# Editing a nanobody against a periplasmic heavy metal sensor

The target was a periplasmic heavy metal sensor from Chlorobiales, possibly one domain of it.

Target sequence: MKRIIFFSWLCLIAALPVQAQERTREGLDWTIQQLSARLKLTPEQEKKIEAIIYDTQEALKKDRESAEGNRWALMRAWRERIQEMDAKIESELQDEQKALYEELKKERRERMMQRIRERRGE

Starting nanobody, numbered sequentially along the chain: EVQLQASGGGLVQAGGSLRLSCAASGRTSSDYIMAWFRQAPGKEREFVTAILLKTGSTSYTDSVKGRFTISRDNAKNTVYLEMNSLKPEDTAVYYCATDNLFGWFYPGDPEDYSYWGQGTQVTVSS

Backbone model:
């Protein structure tokens, strides 16, 4: 009886709709394709980096729930998550790819500074 | 401050077509992502499509691939959503959004977008 119950629970979980699982990851395929094109990733690197980006997204969502509207604490936590993600991604890259990733990080910083200036100009 | 005006919704029969527009006013930036989300009655807002304004690169949720096409006119600060082969399941209020906190890294979460249009109703009758 107990073994049948465990097996039933595992089967029930495995029967979740494929469409619901794909919706959870919507947009990440596009993100990986953009990164792969810019960094010239191998298939093995794509797989590892996709996992890193997905895990980071889950952490960012948990931070939003935990912050309960405190936007400054949330922005600091998210900055730390992105820095951790960058370090993990860089650990999967070769030297030439790291240089390309540094350009992407610079672009991200410049865009964030532009956002700040535009909001102050409002 | 960016203001978004979504328009072009309406009532169509299944198999029909509609074209939505989202015009942005205020500041302009070719680095922004613009996205369409939709919300059916009793459901949460869900990702439909996005475009990176600088490059024209696009992403689509699976249920609309091959039927919907997002495009941009940067001179007019406007994006369009061409919707073909419409189904009753496409019935929703469609919202455009921009200013994603994470740029293009996480395009699918509505909570990451700062500016929203008012939405335009799309109703597809069977």
């Amino acid at each position: 009886m107990k073994r049948i119950i465990f097996f039933s629970w595992l089967c029930l979980i495995a029967a979740l709709p494929v469409q619901a699982q794909e919706r959870t990851r919507e947009g990440l395929d596009w993100t990986i394709q953009q990164l792969s094109a810019r960094l010239k990733l191998t298939p093995e690197q794509e797989k590892k980096i996709e996992a890193i980006i997905y895990d980071t997204q889950e952490a960012l969502k948990k931070d939003r729930e935990s912050a309960e509207g405190n936007r400054w604490a949330l922005m600091r936590a998210w900055r730390e998550r992105i820095q951790e993600m960058d370090a993990k991604i860089e650990s999967e890259l070769q030297d030439e790819q790291k240089a390309l990733y540094e350009e992407l990080k610079k672009e991200r910083r410049e865009r964030m500074m532009q956002r700040i200036r535009e909001r102050r100009g409002e | 401050e960016v203001q978004l005006q979504a328009s072009g919704g309406g009532l169509v029969q299944a198999g029909g077509s509609l074209r939505l527009s989202c015009a942005a006013s205020g500041r302009t930036s070719s680095d922004y992502i613009m996205a369409w989300f939709r919300q059916a009655p009793g459901k949460e807002r869900e990702f439909v499509t996005a475009i990176l304004l600088k490059t024209g690169s696009t992403s689509y949720t699976d249920s609309v691939k091959g039927r919907f096409t997002i495009s941009r006119d940067n001179a007019k600060n406007t994006v369009y959503l061409e919707m073909n082969s419409l189904k009753p399941e496409d019935t929703a209020v469609y919202y455009c959004a921009t200013d994603n906190l994470f740029g293009w890294f996480y395009p699918g979460d509505p909570e990451d977008y700062s500016y929203w249009g008012q939405g335009t109703q799309v109703t597809v009758s069977s």

All structures and binding outcomes described here were computed, not measured.

1. The first variant made L101→Y, F105→Y and Y115→V in the binder's CDR3 loop. L101 had rested on target W78, F105 on target T31, L35, M85 and L104, and Y115 had hydrogen-bonded to target E122. Predicted affinity was far lower than for the starting design, which remained the current lead. The nanobody docked differently, with its Y105 against target R111. The added hydroxyl may have suited the largely nonpolar site poorly.

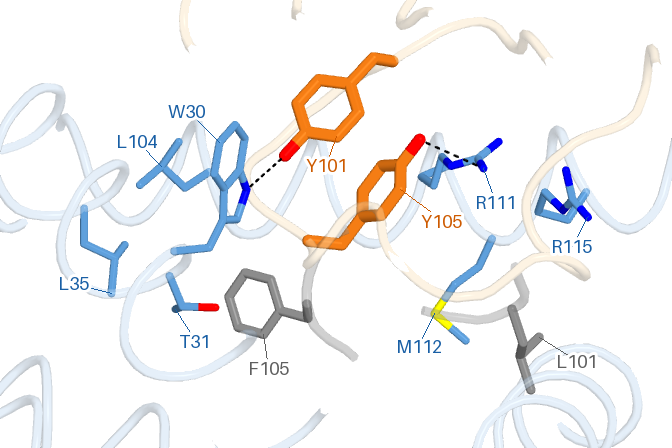
F105→Y and L101→Y with target W30, T31, L35 and R111; old side chains are gray, new ones orange and target residues blue. Throughout, dashed lines are the polar contacts of just the one model drawn; only those that persist from model to model count as bonds in the text.

2. Next came S59→N in CDR2 with D112→G and Y115→W in CDR3. S59 had touched target W30, D112 had formed a salt bridge with target R64, and Y115 had bonded to target E122. Predicted binding was reduced. The pose shifted, and although binder D109 took over the pairing with R64, links to target R119 disappeared, possibly explaining the cost.

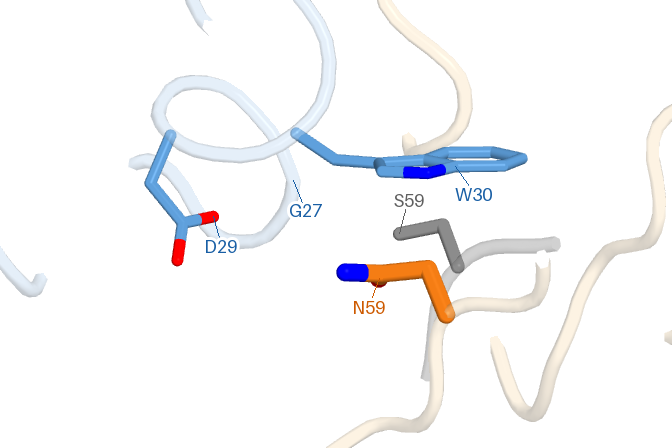
S59→N with target G27, D29 and W30.

3. This variant combined T58→K, L101→W, G103→A and F105→Y. T58's backbone had bonded to target W30, L101 had met target W78, G103 had grazed target R111, and F105 had sat against target L35 and M85. It was a much poorer predicted binder. No reliable pose emerged, so contacts could not explain the result.

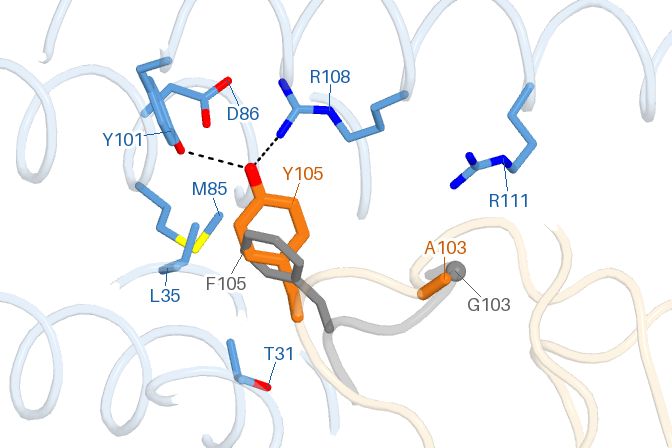
F105→Y and G103→A with target T31, L35, M85 and R111.

4. D99→V, F105→M and Y106→N all altered CDR3. D99 had paired with target R115 and R119, F105 had contacted target L35 and M85, and Y106 had lain along target I53, Q57 and L60. The edits were predicted to weaken binding greatly. In a different pose, V99 had no stable partner and N106 met target R23 and T24. Removing adjacent rings probably cost the loop its anchor.

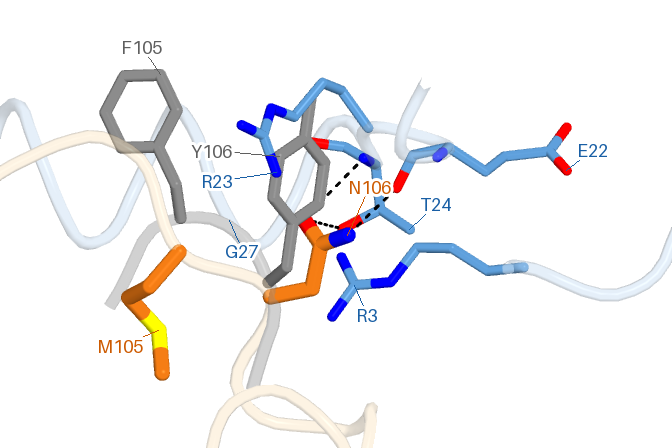
Y106→N and F105→M with target R23, T24 and G27, the old binder overlaid on the new pose.

5. The edits were L101→V, W104→F and Y106→N. L101 had touched target W78; W104, target W30, T31, Q34, L35 and L104; and Y106, target I53, Q57 and L60. Predicted affinity was much lower. The binder reoriented, with its F104 occupying Y106's former site, which suggests that this patch favored a ring over a small amide.

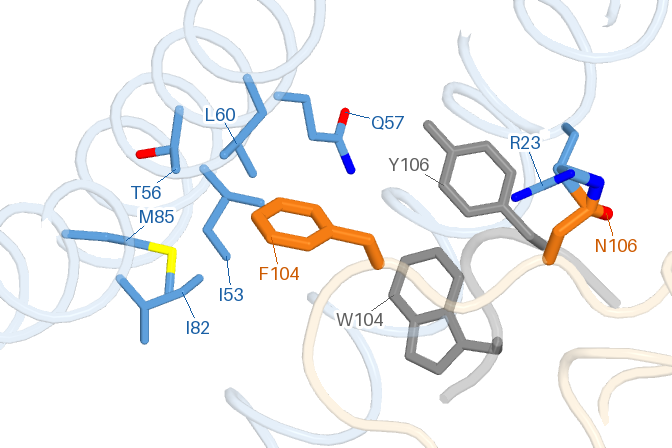
W104→F and Y106→N with target R23, I53 and L60, the old binder overlaid on the new pose.

6. Y32→F in CDR1 accompanied Y106→D. Y32 had hydrogen-bonded to target E118, and Y106 to the backbone of target I53. The pair was expected to reduce affinity sharply. The complex could not be modelled with confidence. Burying a charge beside target I53 and L60 would be costly, though that edit was not tested alone.

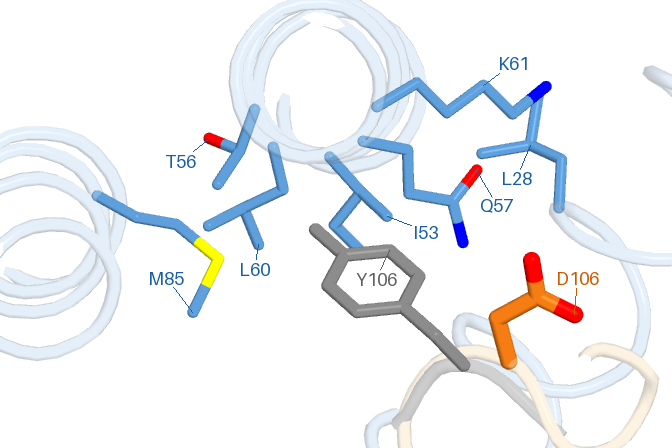
Y106→D with target I53, Q57, L60 and M85.

7. CDR3 received L101→Y, F102→E and P107→F. L101 and F102 had shared target W78, F102 had also reached target L60, and P107 had rested on target G27 and W30. Predicted binding was greatly reduced. With no dependable pose, one can only guess that glutamate was a poor match for tryptophan and leucine.

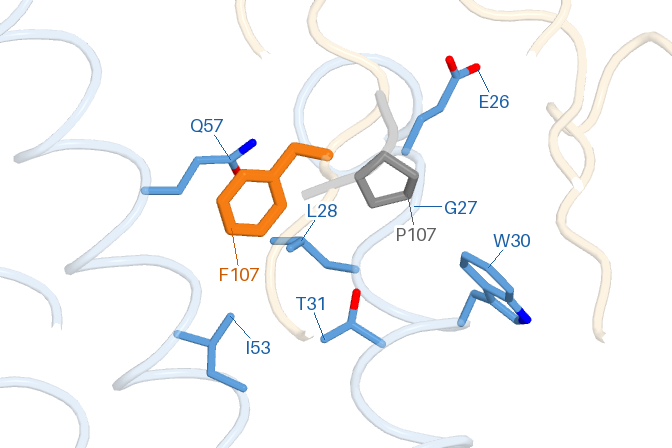
P107→F with target G27 and W30, the variant overlaid on the earlier pose.

8. W104→F, P107→Y and G108→R came together. W104 had spanned target W30, T31, Q34, L35 and L104, P107 had met target G27 and W30, and G108 had brushed target E26. This was a better predicted binder and became the current lead. F104 kept the tryptophan's contacts, Y107 added a hydrogen bond to target G27's backbone, and binder R108 formed a salt bridge with target E26. Adding polar links while preserving the packing plausibly helped.

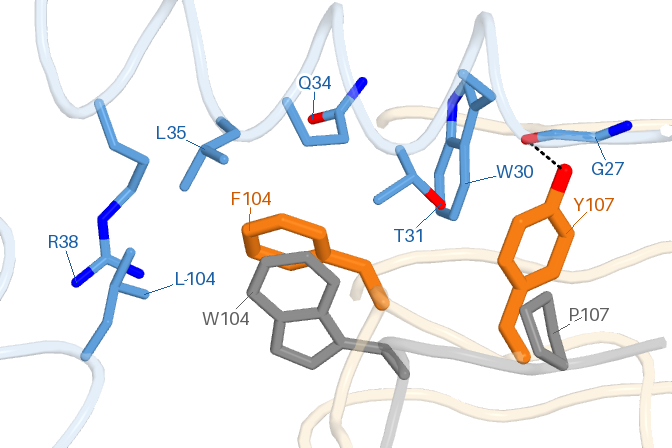
W104→F and P107→Y with target G27, W30, Q34 and L35.

9. The current lead then received R27→Q, S59→Y and N100→K, one edit in each CDR. R27 had lacked a stable partner, S59 had touched target W30, and N100's backbone had bonded to target R111. Predicted affinity was far lower. No pose was trustworthy, but tyrosine may have crowded target W30, or nearby target arginines may have repelled the lysine.

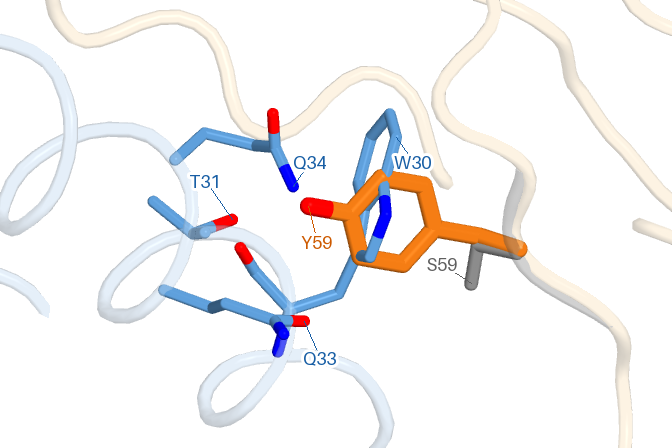
S59→Y with target W30 and Q34, the variant overlaid on the earlier pose.

10. S30→W and Y32→Q in CDR1 joined N100→L. S30 had made no lasting contact, while Y32 and the backbone of N100 had engaged target R111. The set was predicted to weaken binding. L100 kept the backbone bond, but neither new CDR1 residue held the target. Losing the ring against R111 may have contributed.

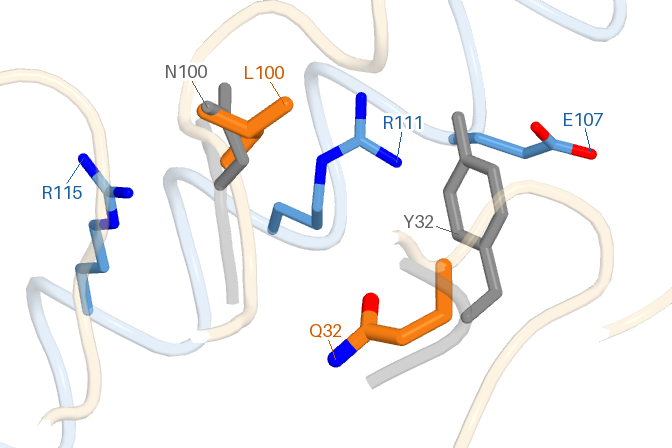
N100→L and Y32→Q with target E107, R111 and R115.

11. This variant paired Y107→A with D112→Y. Y107 had covered target G27 and W30, and D112 had linked to target R64 and R115. It was a poorer predicted binder than the current lead. A107 retained only target W30, while Y112 reached target W78 and replaced the salt bridge to target R64 with a hydrogen bond. The new contacts apparently did not repay those lost.

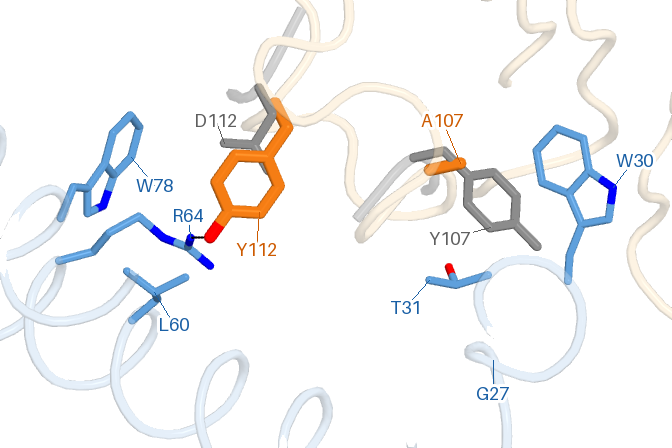
D112→Y and Y107→A with target G27, W30, R64 and W78.

12. The next edits were S59→G, L101→I, Y106→F and S114→R. S59 had touched target W30; L101, target W78, R111, M112 and R115; Y106, target I53 and Q57; and S114, target R115. Predicted binding improved, making this the current lead. F106 gave up a hydrogen bond but added target T56, L60 and M85, and I101 kept most of leucine's contacts. R114 paired with target E118, despite lying near the like charge of target R115. Broader nonpolar packing or the new salt bridge could explain the gain.

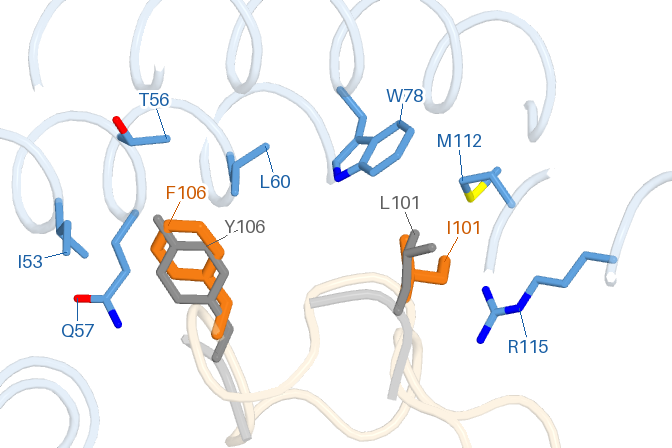
Y106→F and L101→I with target I53, L60, W78 and M112.

13. L52→M in CDR2 came with F102→Y, F106→L and Y107→F. L52 had met target W30 and Q34; F102, target L60, W78 and I82; F106, target I53, T56, Q57, L60 and M85; and Y107, target G27 and W30. The combination was expected to reduce affinity greatly. M52 kept its partners, but Y102 held only target W78, L106 only target Q57 and L60, and F107 lacked the bond to target G27. Thinner CDR3 packing was a likely cause.

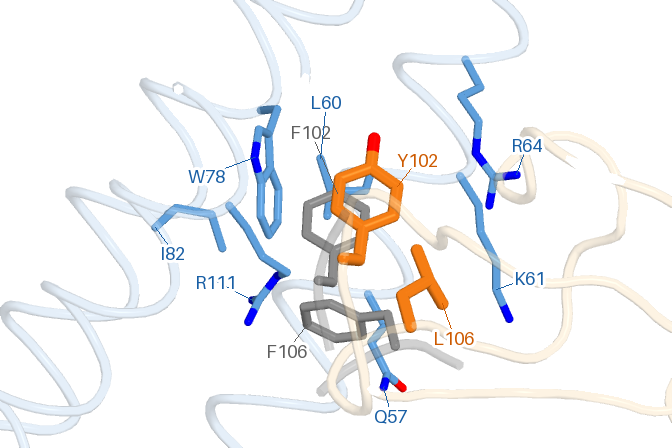
F106→L and F102→Y with target Q57, L60, W78 and I82.

14. S57→L in CDR2 was paired with F105→I. S57 had hydrogen-bonded to target W30 and Q34, and F105 had nestled among target L35, I53, M85 and Y101. The result was a far poorer predicted binder. L57 touched target Q34 without those bonds, and I105 reached only target T31 and I53. Leucine has no hydroxyl and isoleucine is shorter than phenylalanine, so either edit could have been responsible.

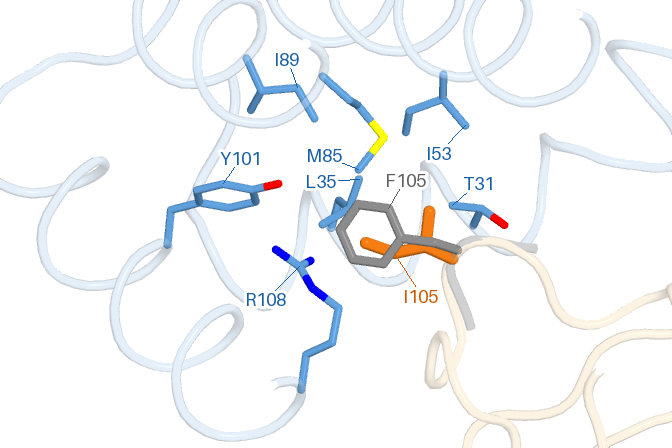
F105→I with target T31, L35, I53, M85 and Y101.

15. This variant carried D99→N, F102→S and F106→Y. D99 had formed a salt bridge with target R115, F102 had leaned on target L60, W78 and I82, and F106 on the patch around target I53. Predicted binding was sharply reduced. No credible pose was found. Because earlier leads had tolerated Y106, the lost charge at 99 or ring at 102 seemed the likelier cause.

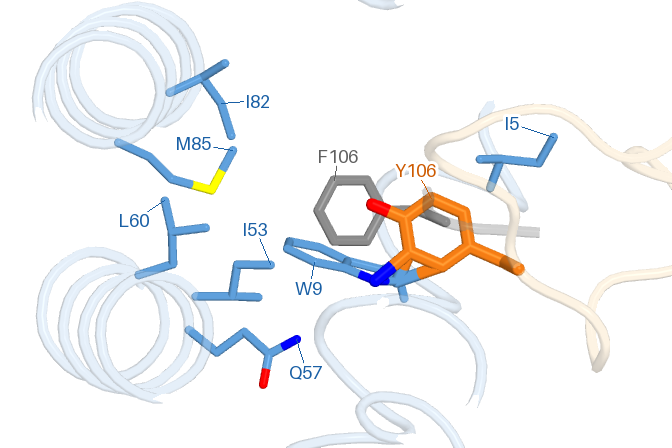
F106→Y with target I53, Q57, L60 and M85.

16. N100→G and F102→M were made together. N100's backbone had bonded to target R111, and F102 had contacted target L60, W78 and I82. Predicted affinity was higher, and the variant became the current lead. G100 only skimmed target R111, which binder Y32 and I101 now pressed against, while M102 touched target W78, I82 and R108. Two more flexible residues may have let the loop settle, although binder F106 lost target I53 and T56, and binder D112 lost its salt bridge.

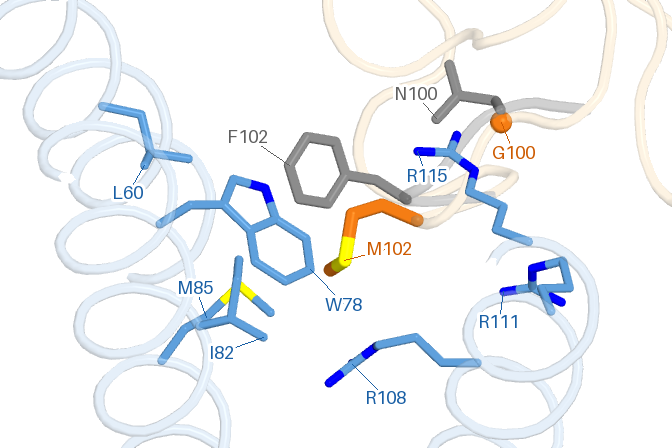
F102→M and N100→G with target W78, I82, R108 and R111.

Variant 16 was the best design overall, carrying the edits of variants 8, 12 and 16. It was a far better predicted binder than the start, with a confidently modelled interface.

Final sequence: EVQLQASGGGLVQAGGSLRLSCAASGRTSSDYIMAWFRQAPGKEREFVTAILLKTGSTGYTDSVKGRFTISRDNAKNTVYLEMNSLKPEDTAVYYCATDGIMGFFFYRDPEDYRYWGQGTQVTVSS

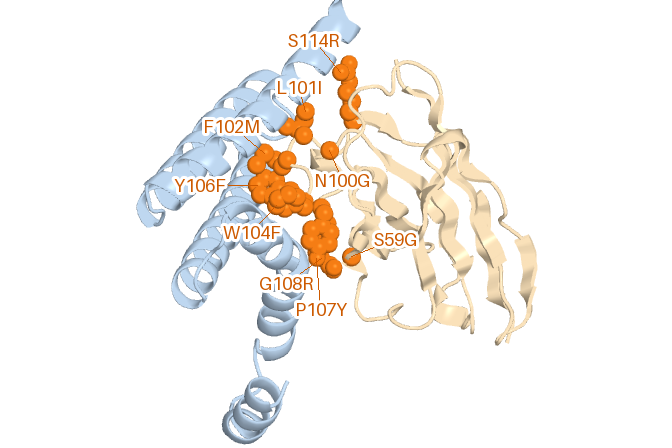
The final complex, with the target pale blue, the binder pale orange and side chains that differ from the start as orange spheres.

The predictions favored a hydrophobic CDR3 core laid against the target's helices. This meant isoleucine or leucine at binder position 101 and methionine or phenylalanine at 102, both against target W78; an aromatic ring at 104 beside target L35; and phenylalanines at 105 and 106, reaching target M85. Around that core they favored polar partners: binder S57 for target W30 and Q34, Y107 for the backbone of target G27, D99 for target R115, and R114 for target E118.

The predictions disfavored variants that replaced binder F105, put polar residues at 102, removed the ring at 106 or placed large aromatics at 101. Because every variant combined edits, these preferences were inferred from patterns, and no single edit was shown to be responsible.